# Nanobody substitutions against a YlxR family protein

The target, a YlxR family protein from Actinomycetaceae: MVRTCVGCSRRALRADLIRVVVSKDGVCTVDPTSAQPGRGAWIHPDPTCIETARKRRAFQRALSCEDDIDAHMWDQLGQVASSRAHSALVE

The starting nanobody: QWQLVESGGGLVQAGGSLRLSCTASGFSVSNDATGWYRQTAGNEREWVAFISSSGLLFYADSVKGRFTISRDNAKNTVYLQMNSLKPEDTAVYYCATLEEDGDTVIIYWGQGTPVTVSS

Computed backbone of the complex, before any changes:
Amino acid sequence: MVRTCVGCSRRALRADLIRVVVSKDGVCTVDPTSAQPGRGAWIHPDPTCIETARKRRAFQRALSCEDDIDAHMWDQLGQVASSRAHSALVE
Amino acid sequence: QWQLVESGGGLVQAGGSLRLSCTASGFSVSNDATGWYRQTAGNEREWVAFISSSGLLFYADSVKGRFTISRDNAKNTVYLQMNSLKPEDTAVYYCATLEEDGDTVIIYWGQGTPVTVSS
């Protein structure tokens, strides 16, 4: 299954991306297992993509999240990216 | 002509330190997000450390507490101080700069500097 990264606009396998979902209240949160119901958007576990999405308000545009995304979401996204970059090493 | 030139790689014993440099010419690193990636044979390139245009720092879990990224705008250079090196840090290290132009994102890559950490 292929999805488009909201950071870089390139297509990637869903397994290679991080999902972010929006609640009915407009709160965007990271969905690390990709199991939460609702509308989602996808992003690479790469600070280049995260930086781009933050600066361009990519999740607000894609999911209609509240204008000010909680700092906790950005922190969690960075945490998942940091751990997946490590786990992507196959020795 | 825009270039990124890495230097400072080499052979070092485990537990040692190296300082990598990435010097830009033809553009300024002060306005662009810049980071370090590394690649081992047979694997995809992975990000290691990154400094955003606004100064936010990102580190992969595998290097936190050991590596420090910094920027010297006067020298148009980004550094990666690598301490407590381990054999698994052996890779070719690449500097990358993210340039945004409207809706387009361009990543400029250096040619890479090899780092070997002997056990």

The site is mostly helical. One target stretch, from P45 to R56, offers a proline and threonines beside the charged E51, R54 and K55; another runs from A71 to V90. The nanobody meets them with CDR2, CDR3 and framework residues, including Y37 and W47. Numbering is sequential along each chain and follows no antibody scheme.

All structures and effects here come from comparing computed models, not from measurement. Each variant alters the nanobody and is compared with the reference, the best design so far.

## S28->T

S28, in CDR1, has no lasting contact with the target. Given S28->T, binding is expected to be essentially unaltered. Threonine finds no partner either, and serine stays.

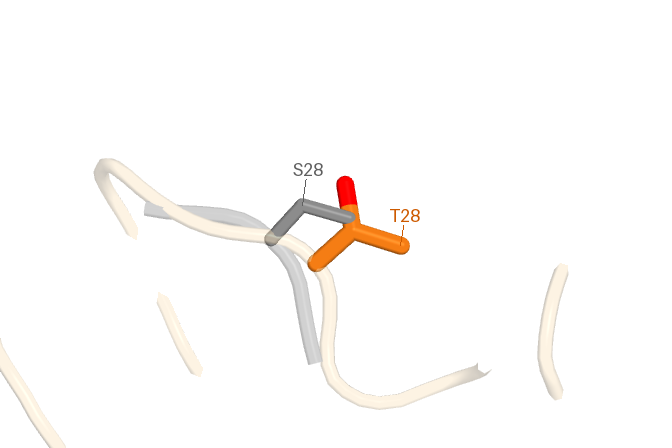
S28->T, with the old side chain gray and the new one orange; target residues, blue in other close-ups, are too distant to appear. Each close-up shows one of several predicted models, with close polar atoms joined by dashes; some don't hold up in repeat predictions, and the text doesn't count them.

## L98->V

L98, in CDR3, rests against the target's T48 and E51. Predicted binding of the L98->V variant is improved. Valine keeps both neighbours and adds target K55, while the binder's V105 also reaches K55 and its L56 meets target D75. A shorter nonpolar side chain may let the surfaces settle closer. V98 is carried forward.

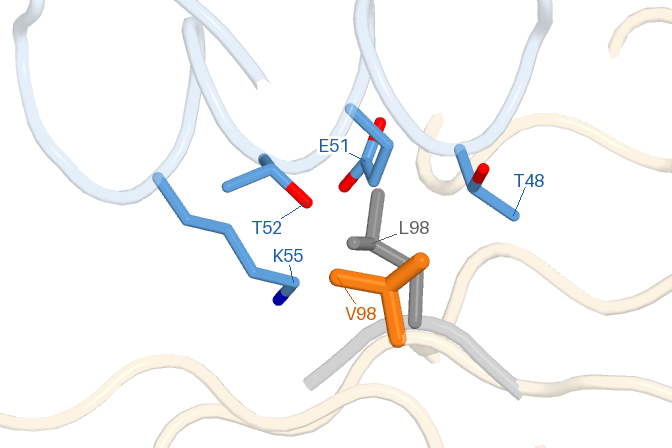
L98->V by target T48, E51, T52 and K55, with the old binder overlaid on the new pose.

## L56->D

L56, in CDR2, now lies against the target's D75. The binder bearing L56->D is predicted to hold the target less well than the reference. The aspartate cannot be placed reliably, so repulsion between the carboxylates is only a plausible explanation. Leucine stays.

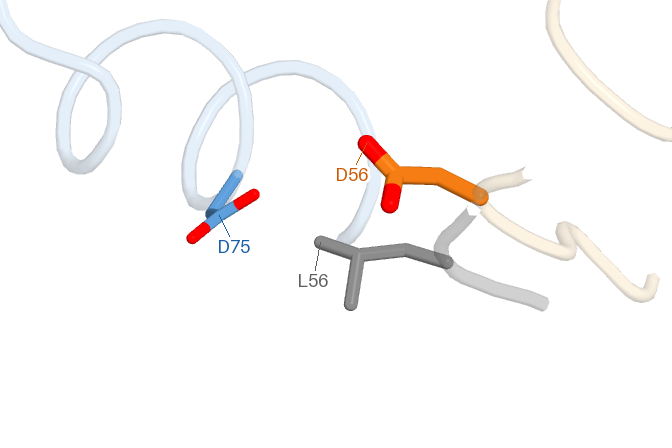
L56->D beside target D75.

## S54->E

S54, in CDR2, makes no consistent target contact. Modelled binding under S54->E is roughly preserved. Glutamate forms a salt bridge with target R54, but the binder's S62 loses its contact with target H86, and the two changes may offset each other. The substitution is not adopted here.

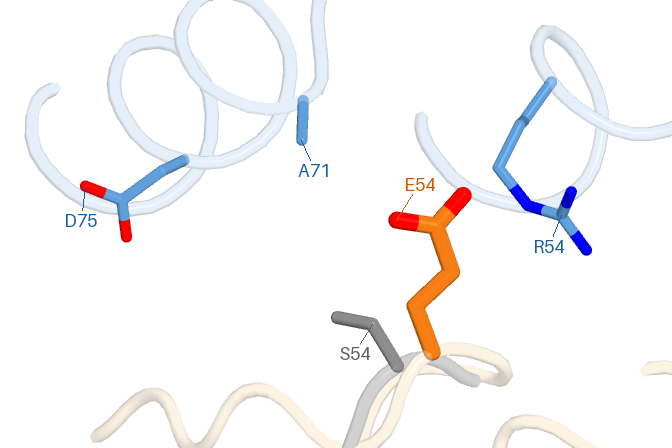
S54->E with target R54, A71 and D75.

## A33->G

A33, in CDR1, sits against the target's E51. A33->G strengthens predicted binding. The backbones of binder G33 and S53 now hydrogen-bond to E51, binder F50 leans on it, and the backbone of binder N31 bonds to target K55, though some contact with target T48, D75 and H86 goes. Removing the methyl probably gives E51 better access to the main chain. G33 joins V98 in the reference.

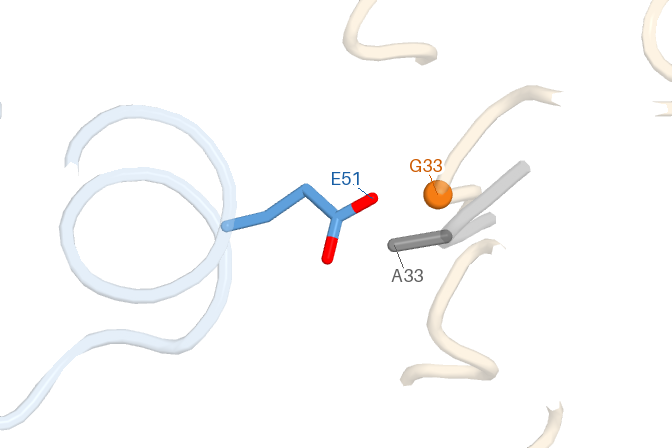
A33->G beside target E51.

## V98->S

The binder's V98 nestles among target T48, E51 and K55. Given V98->S, binding is expected to be greatly diminished. Serine only grazes target T48 and T52, and the backbone hydrogen bonds from binder N31 and G33 disappear. A small polar group probably cannot replace valine's nonpolar bulk, and valine is retained.

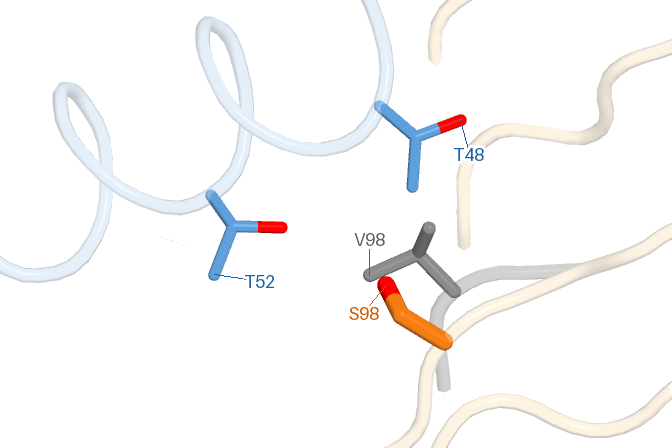
V98->S near target T48 and T52, with the old binder overlaid on the new pose.

## I107->N

I107, in CDR3, covers the target's T48. Predicted binding of the I107->N variant is severely impaired. The model gives asparagine no dependable position, so its contacts cannot explain the loss, though an amide may be a poor partner for the threonine's methyl group. Isoleucine stays.

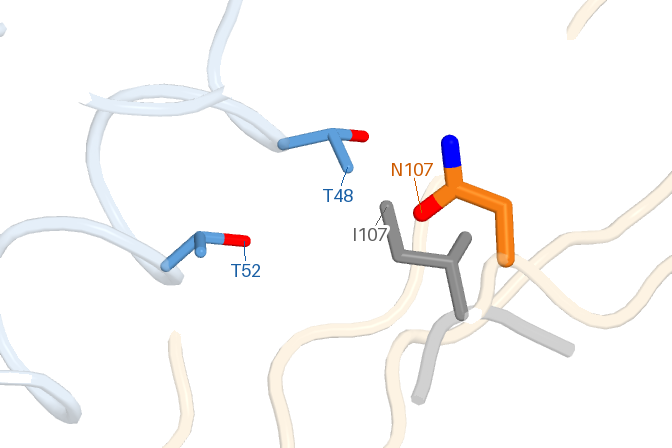
I107->N with target T48 and T52.

## S54->E on the G33 background

In the present reference, the binder's S54 just brushes target R54. The binder bearing S54->E is predicted to hold the target better than the reference. Glutamate itself still only brushes R54, while binder F58 gains contact with target D75.

These contacts explain little, although charge attraction or a small adjustment of CDR2 could contribute. The same substitution was neutral before A33->G, so its value appears to depend on the background. E54 is carried forward.

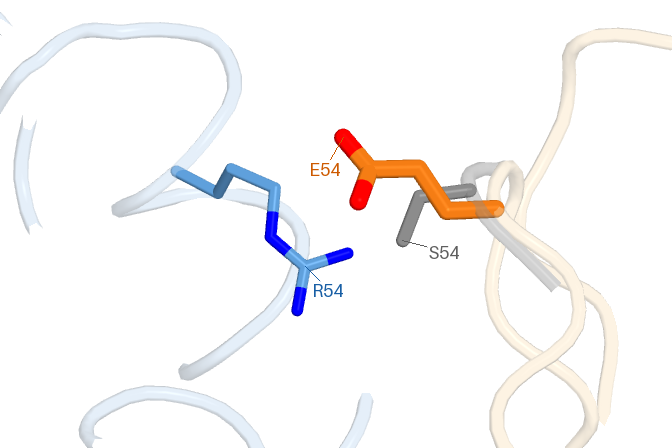
S54->E beside target R54.

## F58->W

F58, in CDR2, lies over the target's D75 and G78. Modelled binding under F58->W is improved. Tryptophan keeps those contacts, extends to target P47 and I50, and hydrogen-bonds to D75. The larger ring probably helps by spanning both stretches of the site while supplying an NH that phenylalanine lacks.

In CDR1, D32 gains a salt bridge to target K55 as the backbone bonds from binder N31 and G33 drop away. W58 enters the reference.

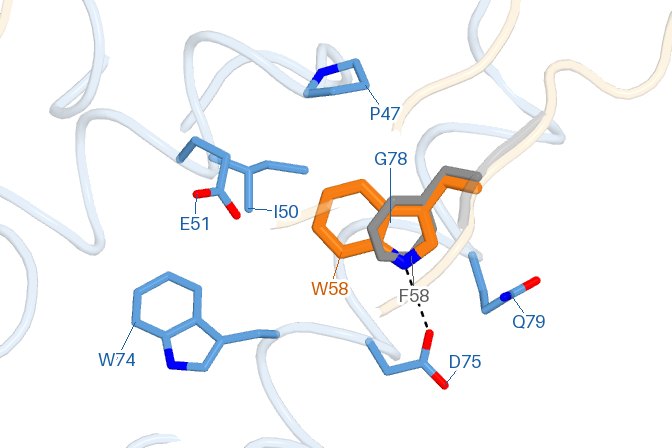
F58->W among target P47, I50, E51, W74, D75, G78 and Q79.

## S28->T on the W58 background

The binder's S28 still has no stable partner on the target. S28->T leaves predicted binding about the same. Threonine likewise stays out of the interface, and the reference is unchanged.

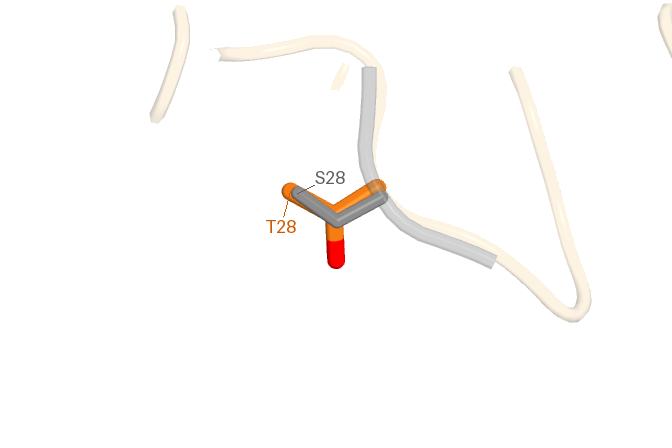
S28->T, with no target residue near enough to show.

## S53->K

S53, in CDR2, hydrogen-bonds to target E51 and R54 through its hydroxyl, and to E51 through its backbone. Given S53->K, binding is expected to fall sharply. Lysine holds no persistent contact, binder E54 no longer rests on target R54, and binder L56 leaves target W74 and D75. A long cation apparently cannot fit where serine does, despite the nearby glutamate. Serine stays.

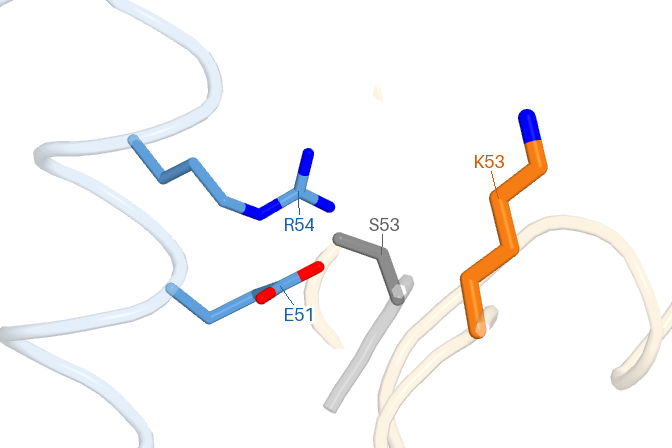
S53->K with target E51 and R54.

## Y59->H

Y59, in CDR2, makes a backbone hydrogen bond to target S82. Predicted binding of the Y59->H variant is essentially unchanged. Histidine makes the same bond, which suggests that the main chain does the work here. Tyrosine is retained.

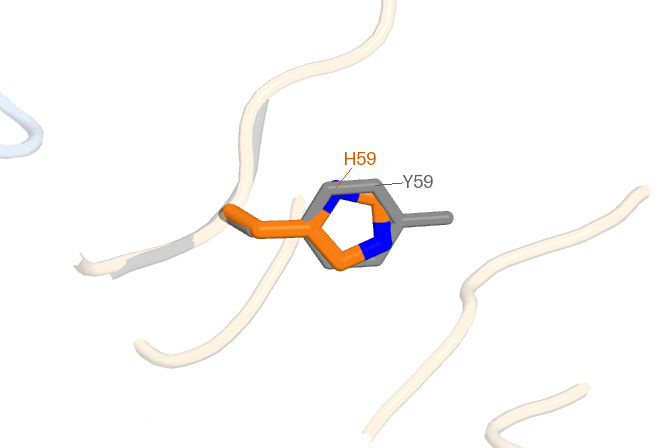
Y59->H, with no target residue near enough to show.

## A96->Q

A96, in CDR3, makes only glancing contact with target T48. The binder bearing A96->Q is predicted to hold the target about as well as the reference. Glutamine rests on T48 and hydrogen-bonds to it, but binder Y37 loses its packing there. At target K55, a backbone bond from binder N31 replaces the salt bridge from D32. This looks like an even trade, and alanine stays.

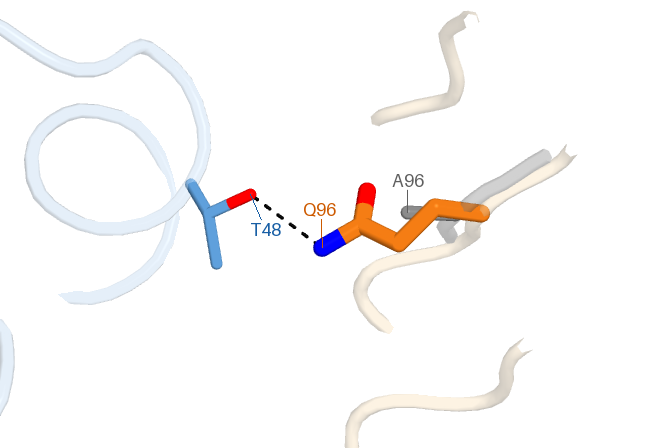
A96->Q beside target T48.

## L56->M

The binder's L56 lies against target W74 and D75. Modelled binding under L56->M is preserved. Methionine keeps D75 and exchanges W74 for target A71. Either nonpolar chain seems adequate where aspartate was not, and leucine remains.

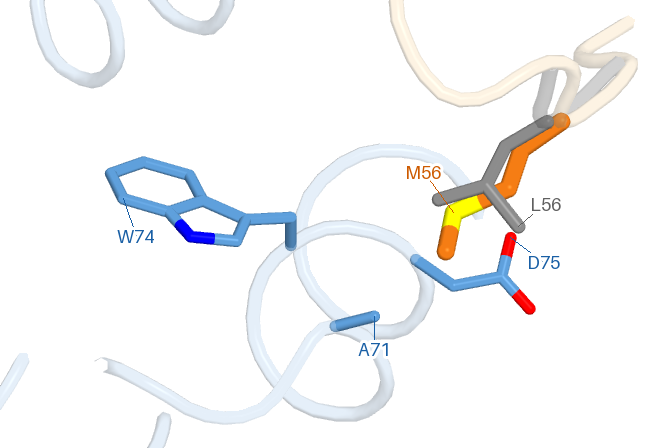
L56->M with target A71, W74 and D75.

## E54->D

In this reference, the binder's E54 lies along target R54 and forms a salt bridge with it. E54->D leaves predicted binding much as it was. Aspartate keeps both interactions, although the bridge from binder D32 to target K55 is lost. Charge seems to matter more than length here. Glutamate stays.

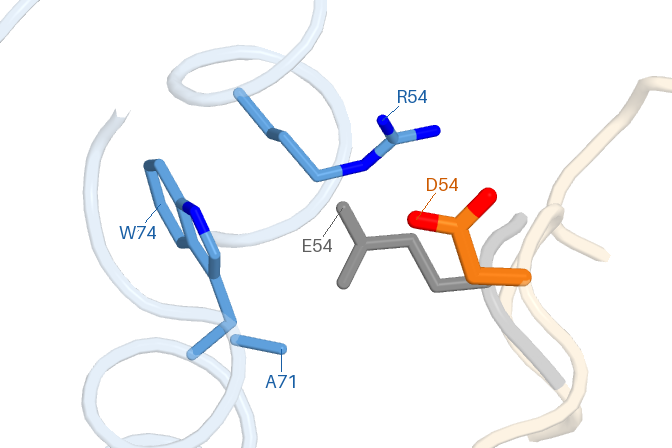
E54->D with target R54, A71 and W74.

## S53->R

The binder's S53 still ties target E51 and R54 to CDR2 through hydrogen bonds. Given S53->R, binding is expected to be far weaker. Arginine finds no stable partner, and binder E54 and L56 lose the same contacts as with lysine. Bulk, repulsion from target R54, or both could be responsible; these variants cannot separate them. Serine is retained.

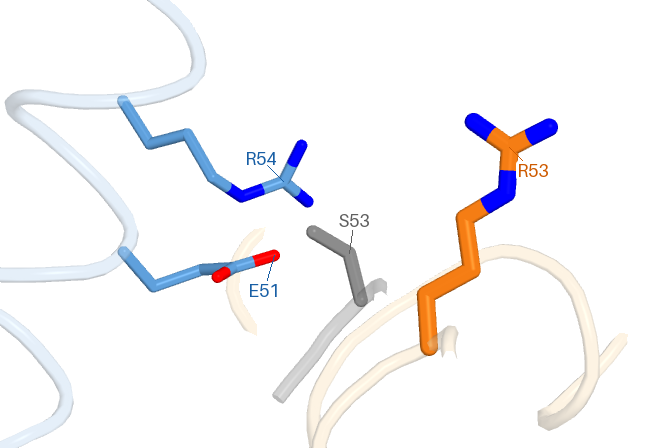
S53->R with target E51 and R54.

## V98->T

The binder's V98 contacts target T48, E51 and K55, and threonine swaps one of its methyls for a hydroxyl. Predicted binding of the V98->T variant is badly impaired. Threonine merely skims target T48 and T52, and the nanobody shifts, its Y37 losing T48 and meeting target L89. Since the side chain's shape is nearly conserved, polarity is the likely cause, consistent with the serine result. Valine stays.

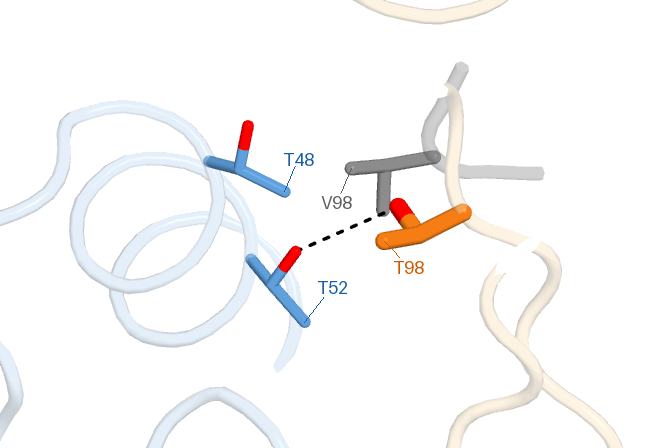
V98->T near target T48 and T52, with the old binder overlaid on the new pose.

## G33->N

The binder's G33 now touches target E51 only lightly. G33->N greatly weakens predicted binding. Asparagine makes no lasting contact, and the nanobody moves: its D32 loses target K55, its Y37 loses target T48, and its E44 approaches the like-charged target D16. With glycine also preferred to alanine, there is probably little room for a side chain here. Glycine stays.

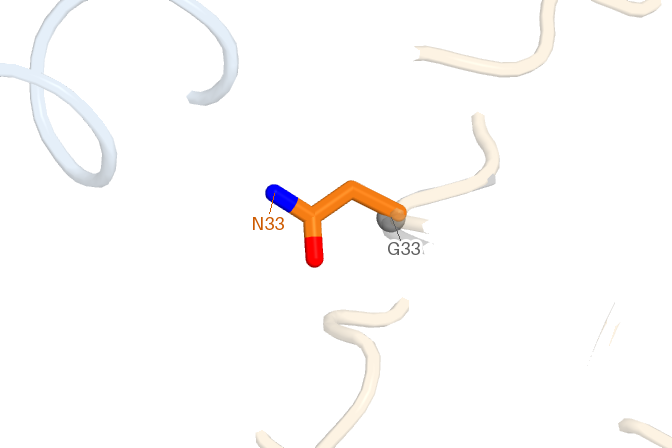
G33->N, with the old binder overlaid on the new pose and no target residue near enough to show.

## A33->G/S54->E/F58->W/L98->V

The best design carries these four substitutions. It is predicted to bind far better than the starting nanobody, and its interface is modelled with confidence.

Its sequence: QWQLVESGGGLVQAGGSLRLSCTASGFSVSNDGTGWYRQTAGNEREWVAFISSEGLLWYADSVKGRFTISRDNAKNTVYLQMNSLKPEDTAVYYCATVEEDGDTVIIYWGQGTPVTVSS

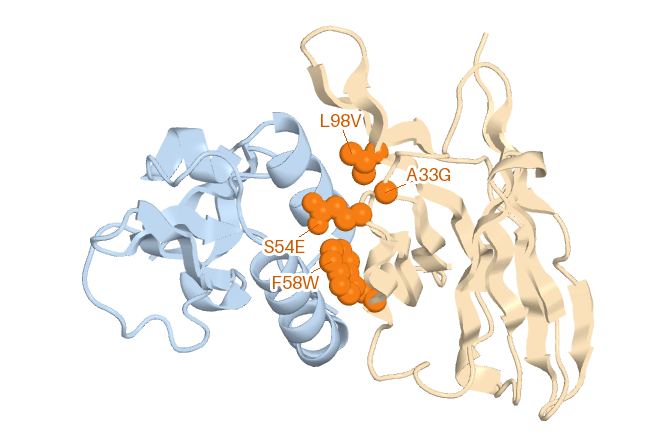
The final complex, with the target pale blue, the binder pale orange and the side chains that differ from the start as orange spheres.

The predictions favor a binder that covers the target's T48 region with nonpolar side chains, a compact valine at position 98 and isoleucine at 107. Facing target E51, they favor small residues, glycine at 33 and a hydrogen-bonding serine at 53. Further along CDR2, they favor either acid at 54 opposite target R54, leucine or methionine at 56, and tryptophan at 58 to span target P47 and D75. The framework's Y37 and W47 and the backbone bonds to target S82 complete the interface, although those two aromatics were never varied.

The models disfavor polar replacements at binder positions 98 and 107, long cations at 53, aspartate at 56 and added bulk at 33. An extra hydrogen bond or salt bridge does not by itself improve predicted binding, so each substitution is best judged by what happens across the whole interface.